# Fitting a minibinder to a helix, loop and strand surface of CbiX

The surface covered here belongs to the cobalamin biosynthesis protein CbiX from an unclassified Acidobacteriota bacterium, and the sequence may represent just one domain. Its middle is a mostly nonpolar stretch of loop and strand, with a pair of arginines on a helix to one side and an alanine-rich helix end to the other.

Target sequence: MGSESFSMSELATSIIIFAHGSKVAEANETIARLARQVARNSGCPALAAYLEVAQPDLSAAVADSIRAGARRVVIVPCFLVFGVHVREDLPRLVEKLESAHPGVEFLVSQPLEGHPGLGEILASRVRETLAAEAIATAGRRKG

Starting minibinder, 86 residues: QDIFLKTIKELIREVEKSKDPKYIKDYAKFNIFRLKILAIDEKNGEKLIKNLEKADKLFEEGDFEAGLKLLKKIKEEYEEQIEEEQ

Here is the predicted structure of the unmutated complex.
């Protein structure tokens, strides 16, 4: 009678945008801004975490989420290419997290690799580049 | 639809509705965490975050009346902010 629980569809869910990490701080900040975008679009808290080099690492970001009350953590691998080490390391990292945090549900999304939108983004960059070059070429001929 | 406003309204409603102190503490902690993240890129985001941290502490201490009052003040100030931007 006195207990109130989260509904199955309303589990306290935190999202972690998981990237490689870089010595270039601006690259890491780009990932952090992406995580904040995800938070706005999903209605869930979302944090950036990094495999190496940058802070926080995955374990720290998970701990922060759980400390805040998360009962479900969704890990979104933000890698363009899923190399052998990441393919093997991520499941092991998740197994360790599951062991360290019994009672918390961990889900791993599909990676960016293979997402149908990725090819269109690349094509858009090509179109932008060709348009800029056409303008530059026209200017050189006039001038 | 403004997600910060939606979130803080939902938090206020749930705190007002519940009689379970543990539930209130847990729910407020998680939803203030959500609000702080949403506030990072807001105009006056630093002020929003400071006030949200004060509310978080009040709920942790069990002072739900003061915590709720502060959440309502944060909501009202946020509403004024977004109205001025229009």
């Amino acid at each position: 009678m006195g207990s109130e629980s989260f509904s199955m569809s309303e589990l306290a869910t935190s999202i972690i945008i998981f990237a490689h990490g870089s010595k270039v701080a601006e690259a890491n900040e780009t990932i952090a801004r992406l995580a904040r975008q995800v938070a706005r679009n999903s209605g869930c808290p979302a944090l950036a975490a990094y495999l190496e080099v940058a802070q926080p690492d995955l374990s720290a970001a998970v701990a922060d989420s759980i400390r805040a009350g998360a009962r479900r953590v969704v890990i979104v691998p933000c890698f363009l290419v899923f190399g052998v080490h990441v393919r093997e390391d991520l499941p092991r990292l998740v197994e360790k997290l599951e062991s360290a945090h019994p009672g918390v549900e961990f889900l791993v999304s599909q990676p960016l690799e293979g997402h149908p939108g990725l090819g269109e983004i690349l094509a858009s960059r090509v179109r932008e580049t060709l348009a800029a070059e056409a303008i530059a070429t026209a200017g050189r001929r006039k001038g | 639809q403004d997600i910060f406003l939606k979130t803080i309204k939902e938090l206020i409603r749930e705190v007002e509705k519940s009689k379970d102190p543990k539930y209130i503490k847990d729910y407020a902690k998680f939803n203030i965490f959500r609000l702080k993240i949403l506030a990072i890129d807001e105009k006056n985001g630093e002020k929003l975050i400071k006030n949200l941290e004060k509310a978080d502490k009040l709920f942790e201490e069990g002072d739900f009346e003061a915590g709720l009052k502060l959440l309502k003040k944060i909501k009202e100030e946020y509403e004024e902010q977004i109205e001025e931007e229009q």

The binder lay across this surface with its second helix. Its Phe30, Phe33 and Ile37 gathered around the target's Pro45, while Asp41 and Glu42, in the following loop, paired with the target's Arg36 and Arg40.

All structures and effects below were computed, not measured, by comparing how predicted interfaces scored. Substitutions always refer to the binder, and each candidate was built from and compared with the current lead, initially the starting design.

## 1. I37V and E42A

Together, I37V and E42A gave a large predicted loss, and the binder could no longer be placed reliably. Its Ile37 had rested against the target's Pro45 and Leu47, and Glu42 had formed a salt bridge with Arg40. Valine shortens a hydrophobic contact and alanine removes a charge, so either could have been responsible.

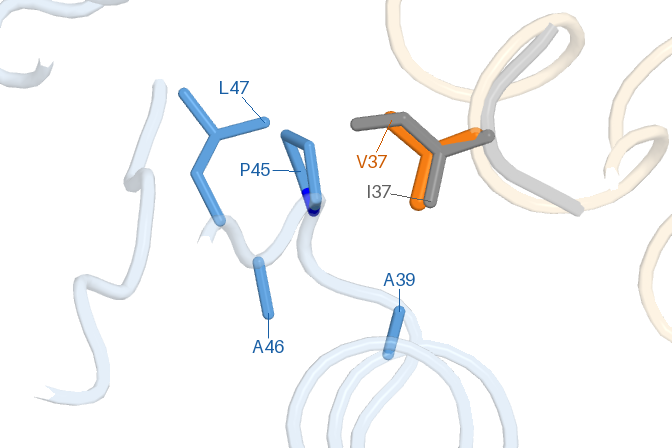
I37V near the target's Pro45 and Leu47, with the old side chain in gray, the new one in orange and target residues in blue. Dashes in these pictures mark polar contacts in a single prediction; the text follows the consensus of the predictions, so the two can differ.

## 2. F30W and L38V

The pair F30W and L38V was predicted to be neutral, so the lead stayed. The binder's Phe30 had nestled among the target's Ala12, Thr13, Pro45, Gly69 and Ala70. Tryptophan kept those neighbors and reached Ser14, but the backbone hydrogen bond to Ala68 gave way to simple packing. Val38 retained leucine's backbone hydrogen bond to the target's Arg40 and also touched Ala39. Both sites seemed to tolerate a related side chain.

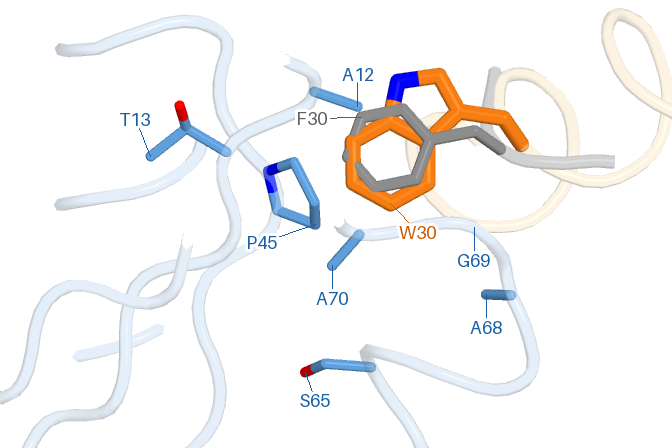
F30W among the target's Ala12, Thr13, Pro45 and Ala68.

## 3. D20F and E42P

With D20F and E42P, the candidate scored far below the lead and had no dependable binding position. The binder's Asp20 sat in a loop with no lasting target contact, whereas Glu42 had paired with the target's Arg40. Proline removes that charge and constrains the backbone, making it the likelier cause, though D20F may have contributed.

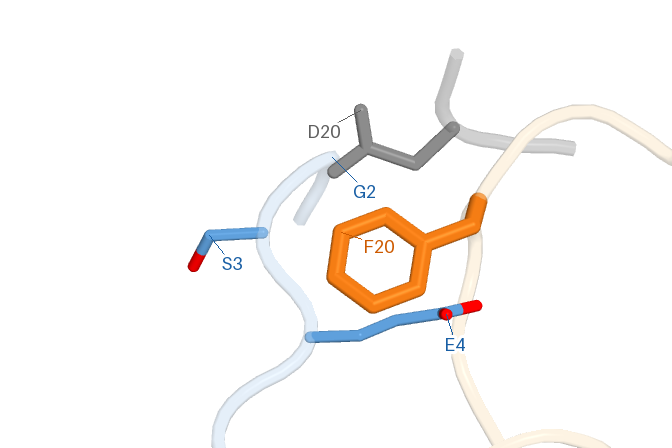
D20F beside the target's Gly2, Ser3 and Glu4, overlaid on the lead's pose.

## 4. D20P and D41V

The predicted effect of D20P with D41V was strongly negative, leaving the complex uncertain. The binder's Asp41 had lain against the target's Arg36 and formed a salt bridge with it, which valine cannot do. Proline at position 20 could also have disturbed the binder's own loop.

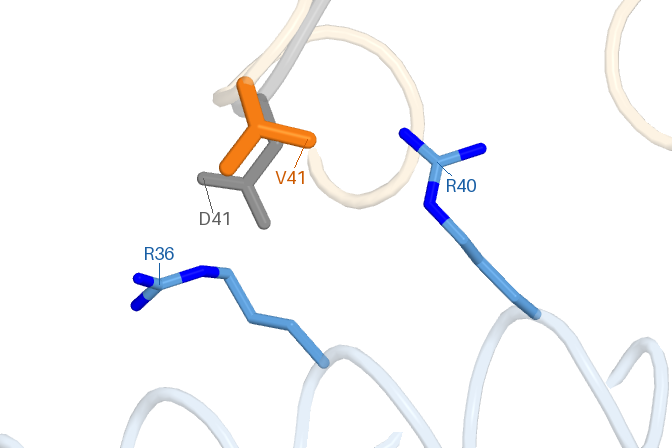
D41V near the target's Arg36 and Arg40, overlaid on the lead's pose.

## 5. S18T and I37L

Combining S18T and I37L was predicted to be highly deleterious, and no convincing complex emerged. The binder's Ser18 had no steady contact with the target, so suspicion fell on position 37. Leucine matches isoleucine in size but branches farther from the backbone. Along with candidate 1, this suggested that the target's Pro45 and Leu47 suited isoleucine's particular shape.

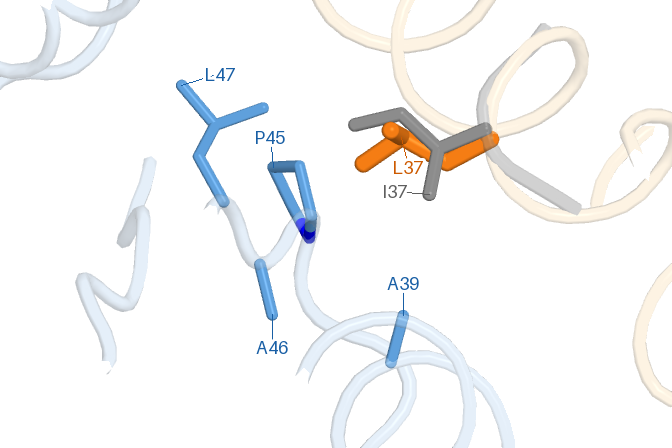
I37L against the target's Pro45 and Leu47, overlaid on the lead's pose.

## 6. Y23K and R34L

Y23K and R34L brought a steep predicted loss, with the binder's placement unresolved. Its Tyr23 had only grazed the target's Glu4. Arg34 had done more, leaning on the target's Pro45 and hydrogen bonding to the backbone of Gly43. Leucine has no side-chain donor, which may have mattered beside this loop.

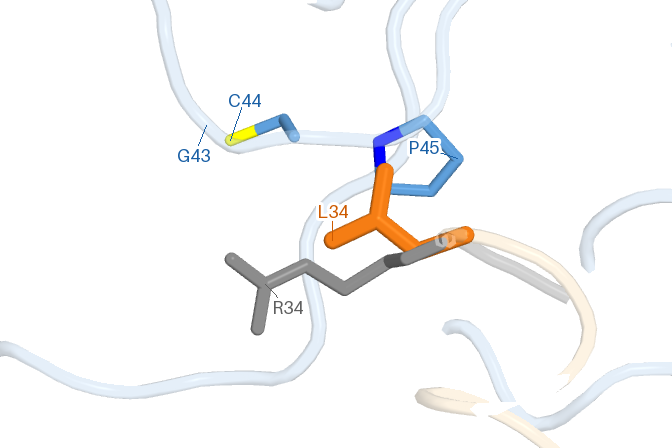
R34L by the target's Gly43, Cys44 and Pro45, overlaid on the lead's pose.

## 7. Y27F and L38Y

The candidate carrying Y27F and L38Y scored above the starting design and became the current lead. The binder's Tyr38 preserved leucine's contacts with the target's Arg40, added packing against Ala39 and formed a hydrogen bond to the Gly43 backbone. Its long, hydroxyl-tipped side chain plausibly suited that loop. Phe27 lost tyrosine's faint contact with the target's Phe6, and its share of the gain was unknown.

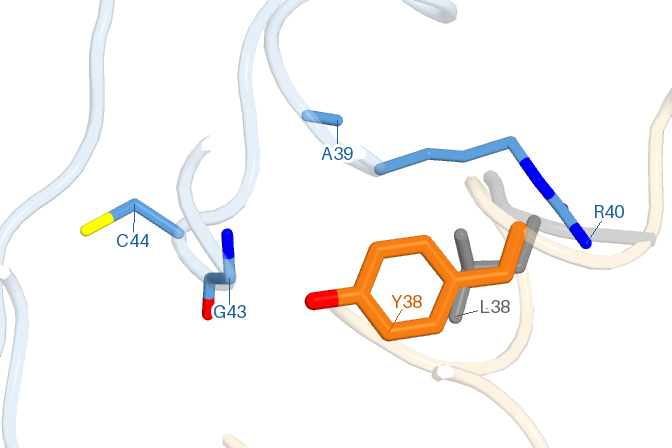
L38Y beside the target's Ala39, Arg40 and Gly43.

## 8. R34Y and I40V

Adding R34Y and I40V had a sharply negative predicted effect, and the binding position became unclear. The binder's Arg34 had hydrogen bonded to the target's Gly43, and its Ile40 had touched the target's Arg36. With Tyr38 already reaching Gly43, another tyrosine one helical turn away might have crowded the loop.

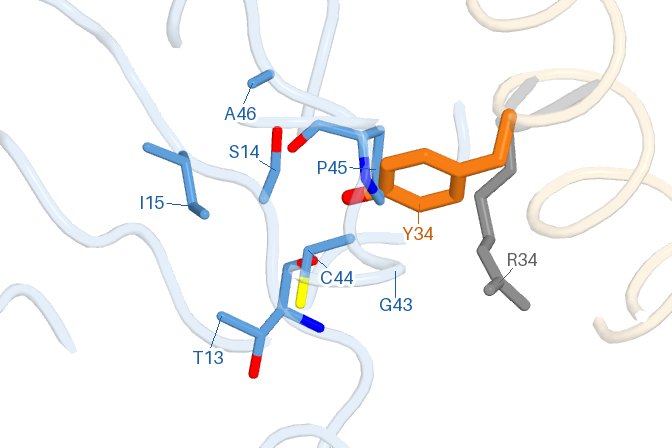
R34Y near the target's Gly43, Cys44 and Pro45, overlaid on the lead's pose.

## 9. I3A, F27Y and R34Y

Together, I3A, F27Y and R34Y scored far below the lead, without a trustworthy complex. Alanine shortened the binder's Ile3, which had reached from the first helix to the target's Arg40, while Phe27 had no regular target contact. As in candidate 8, Tyr34 had been placed alongside Tyr38.

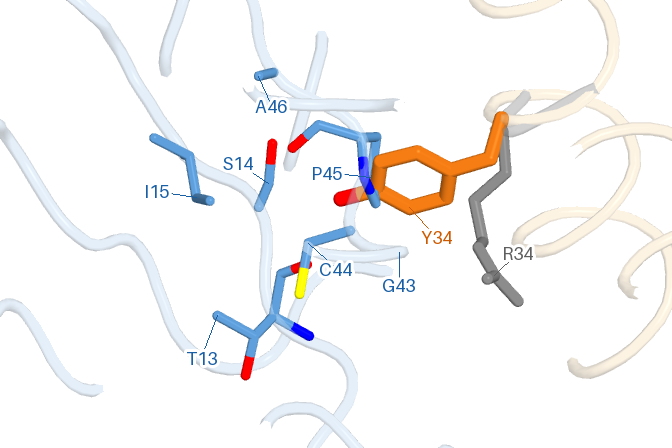
R34Y with the target's Thr13, Gly43 and Pro45, overlaid on the lead's pose.

## 10. F33T and I40V

A large predicted loss followed F33T and I40V, and the binder found no reliable seat. Its Phe33 had spanned the target's Pro45, Leu47, Ser65 and Ala68. Small, polar threonine could hardly cover that area, making it a stronger suspect than the modest trim at binder position 40.

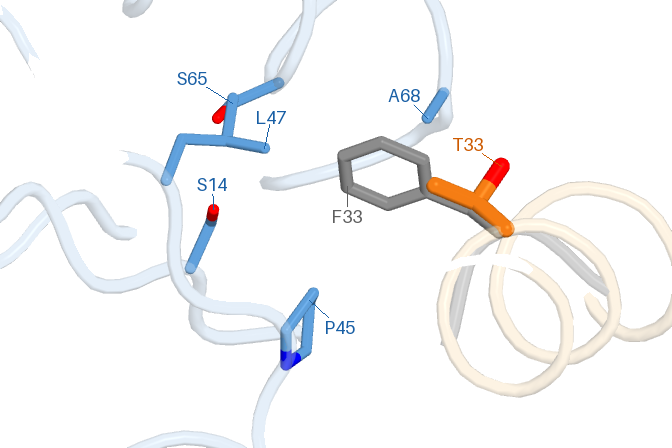
F33T facing the target's Pro45, Leu47, Ser65 and Ala68, overlaid on the lead's pose.

## 11. F4L, F27Y and R34Y

The trio F4L, F27Y and R34Y was predicted to be severely deleterious, again leaving the complex unresolved. Neither Phe4 nor Phe27 of the binder had consistently touched the target. The direct change was replacing Arg34, beside the target's Gly43 and Pro45, with tyrosine, and every such attempt in the presence of Tyr38 had now fared badly.

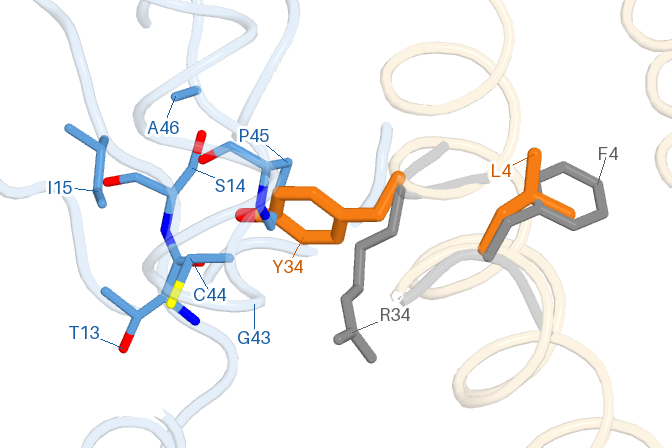
R34Y and F4L, with the target's Gly43, Cys44 and Pro45, overlaid on the lead's pose.

## 12. K29M, F30N and I40V

For K29M, F30N and I40V, the predicted effect was heavily negative, with no credible placement. The binder's Lys29 had touched the target's Ala68, and Ile40 its Arg36. The most drastic change was at position 30, where polar asparagine replaced a ring surrounded by the target's Ala12, Pro45, Ala70 and their neighbors, probably leaving that patch poorly covered.

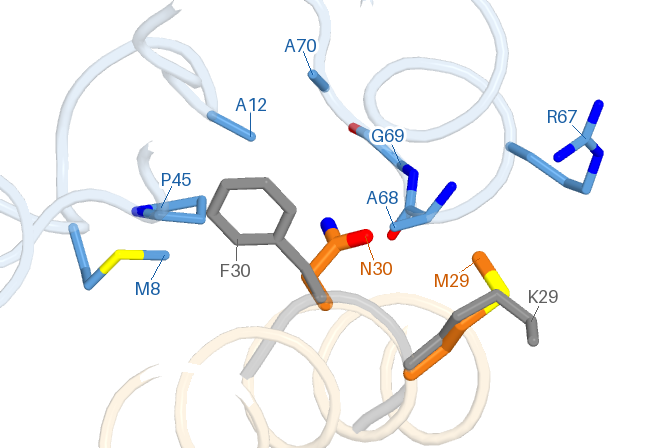
F30N and K29M near the target's Ala12, Pro45 and Ala68, overlaid on the lead's pose.

## 13. F30Q and E42I

F30Q with E42I scored well below the lead, a large drop that left the pose in doubt. Glutamine removed the ring beside the target's Pro45, and isoleucine removed the acid that had paired with its Arg40. The causes could not be separated, but tryptophan remained the only replacement tolerated at binder position 30.

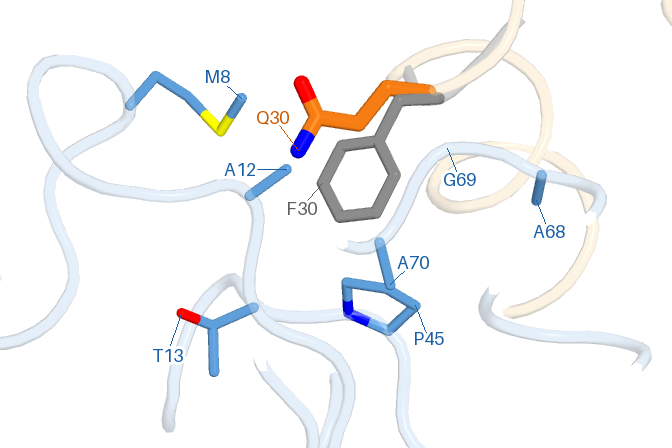
F30Q among the target's Ala12, Thr13, Pro45 and Ala70, overlaid on the lead's pose.

## 14. R34Y and Y38L

Pairing R34Y with Y38L produced a predicted gain, and this candidate took over as the current lead. The binder's Tyr34 lay along the target's Ala39, Gly43, Cys44 and Pro45, hydrogen bonding to the backbone of Ala39 where arginine had bonded to Gly43. The restored Leu38 kept its hold on the target's Arg40 but gave up Ala39 and Gly43.

Both tyrosines had thus used the same patch. Competition for that space would explain why Tyr34 fared well here and poorly in candidates 8, 9 and 11, although those carried other substitutions too.

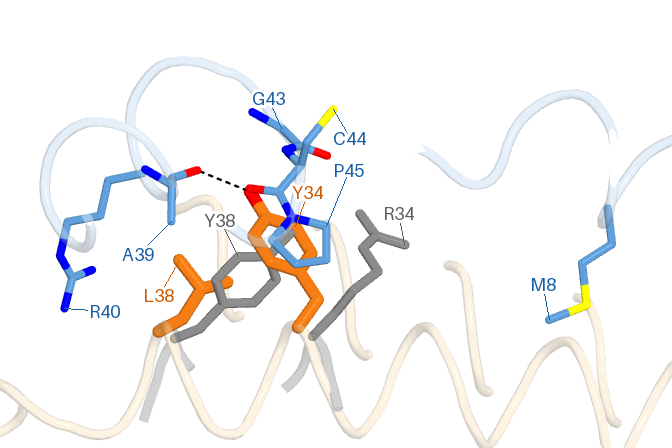
R34Y and Y38L beside the target's Ala39, Arg40, Gly43 and Pro45.

## 15. Q1E, D2N and I40V

The combination of Q1E, D2N and I40V was predicted to be beneficial and was carried forward as the current lead. The binder's first two residues made no lasting target contact before or after, and Val40 touched the target's Arg36 just as isoleucine had. The contacts did not explain the gain. They did show that valine could fit, so I40V need not have caused the earlier losses.

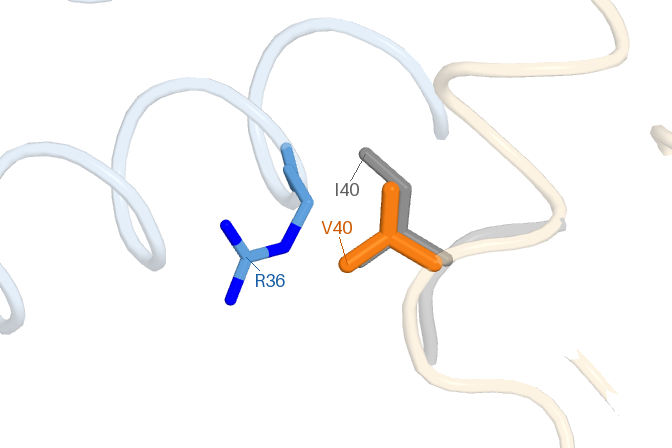
I40V next to the target's Arg36.

## 16. Y34W and D41W

Introducing Y34W and D41W led to a major predicted loss and an undetermined binding position. The binder's Tyr34 lost the hydroxyl suited to bonding with the target's Ala39 backbone. Asp41, by now paired with both Arg36 and Arg40 of the target, lost its charge. Either loss, or the added bulk, could have been to blame.

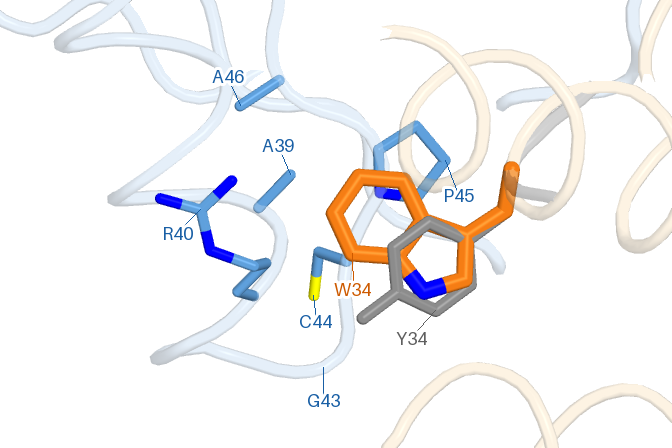
Y34W near the target's Ala39, Gly43 and Pro45, overlaid on the lead's pose.

## 17. F27Y and Y34H

With F27Y and Y34H, the candidate scored below the lead and was set aside. The binder's His34 still touched the target's Gly43, Cys44 and Pro45, but lost both the packing and the hydrogen bond at Ala39, probably because histidine is shorter. Position 27 had no steady target contact with either side chain.

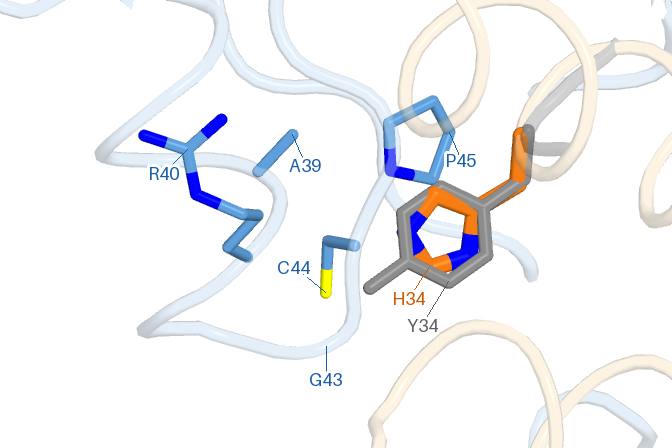
Y34H beside the target's Ala39, Gly43, Cys44 and Pro45.

## 18. E14K, F27Y and A28S

E14K, F27Y and A28S were predicted to be strongly deleterious, and no reliable complex formed. None of these binder positions had steadily touched the target, so the contacts offered no explanation. An effect on the binder's own helices was possible. Every return to Tyr27 had accompanied a loss, but never as the only substitution.

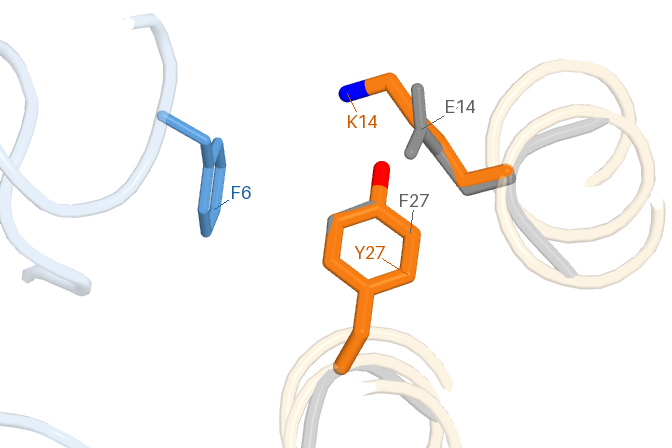
F27Y and E14K, with the target's Phe6, overlaid on the lead's pose.

## What this target wants from a binder

The best design was candidate 15, carrying Q1E, D2N, Y27F, R34Y and I40V relative to the start. It scored far above the starting design, with a confidently predicted interface, though whether it really binds is unknown.

Final sequence: ENIFLKTIKELIREVEKSKDPKYIKDFAKFNIFYLKILAVDEKNGEKLIKNLEKADKLFEEGDFEAGLKLLKKIKEEYEEQIEEEQ

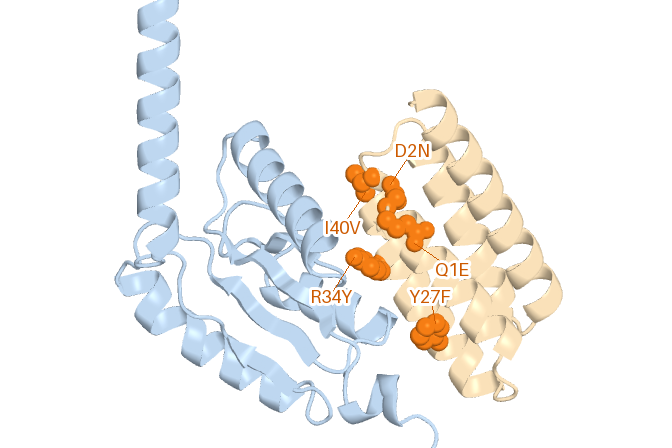
The final complex, with the target in pale blue, the binder in pale orange and side chains that differ from the start as orange spheres.

The predictions favor a hydrophobic helix face over the target's Pro45 and Leu47. On the binder, that means an aromatic ring at position 30, phenylalanine at 33 and isoleucine at 37. They also favor tyrosine at 34, long enough to hydrogen bond to the target's Ala39 backbone, paired with leucine at 38.

Toward the target's Arg36 and Arg40, the favored arrangement is an acidic Asp41, supported by the binder's nonpolar Ile3 and Val40. Glu42 also looks worth keeping: it was not among the final contacts, but every candidate that replaced it scored far lower.

The predictions argue against polar replacements at binder positions 30 and 33, reshaping Ile37, removing the loop's acids, and placing tyrosines at both 34 and 38. Because substitutions always came in groups, each of these preferences remains an inference.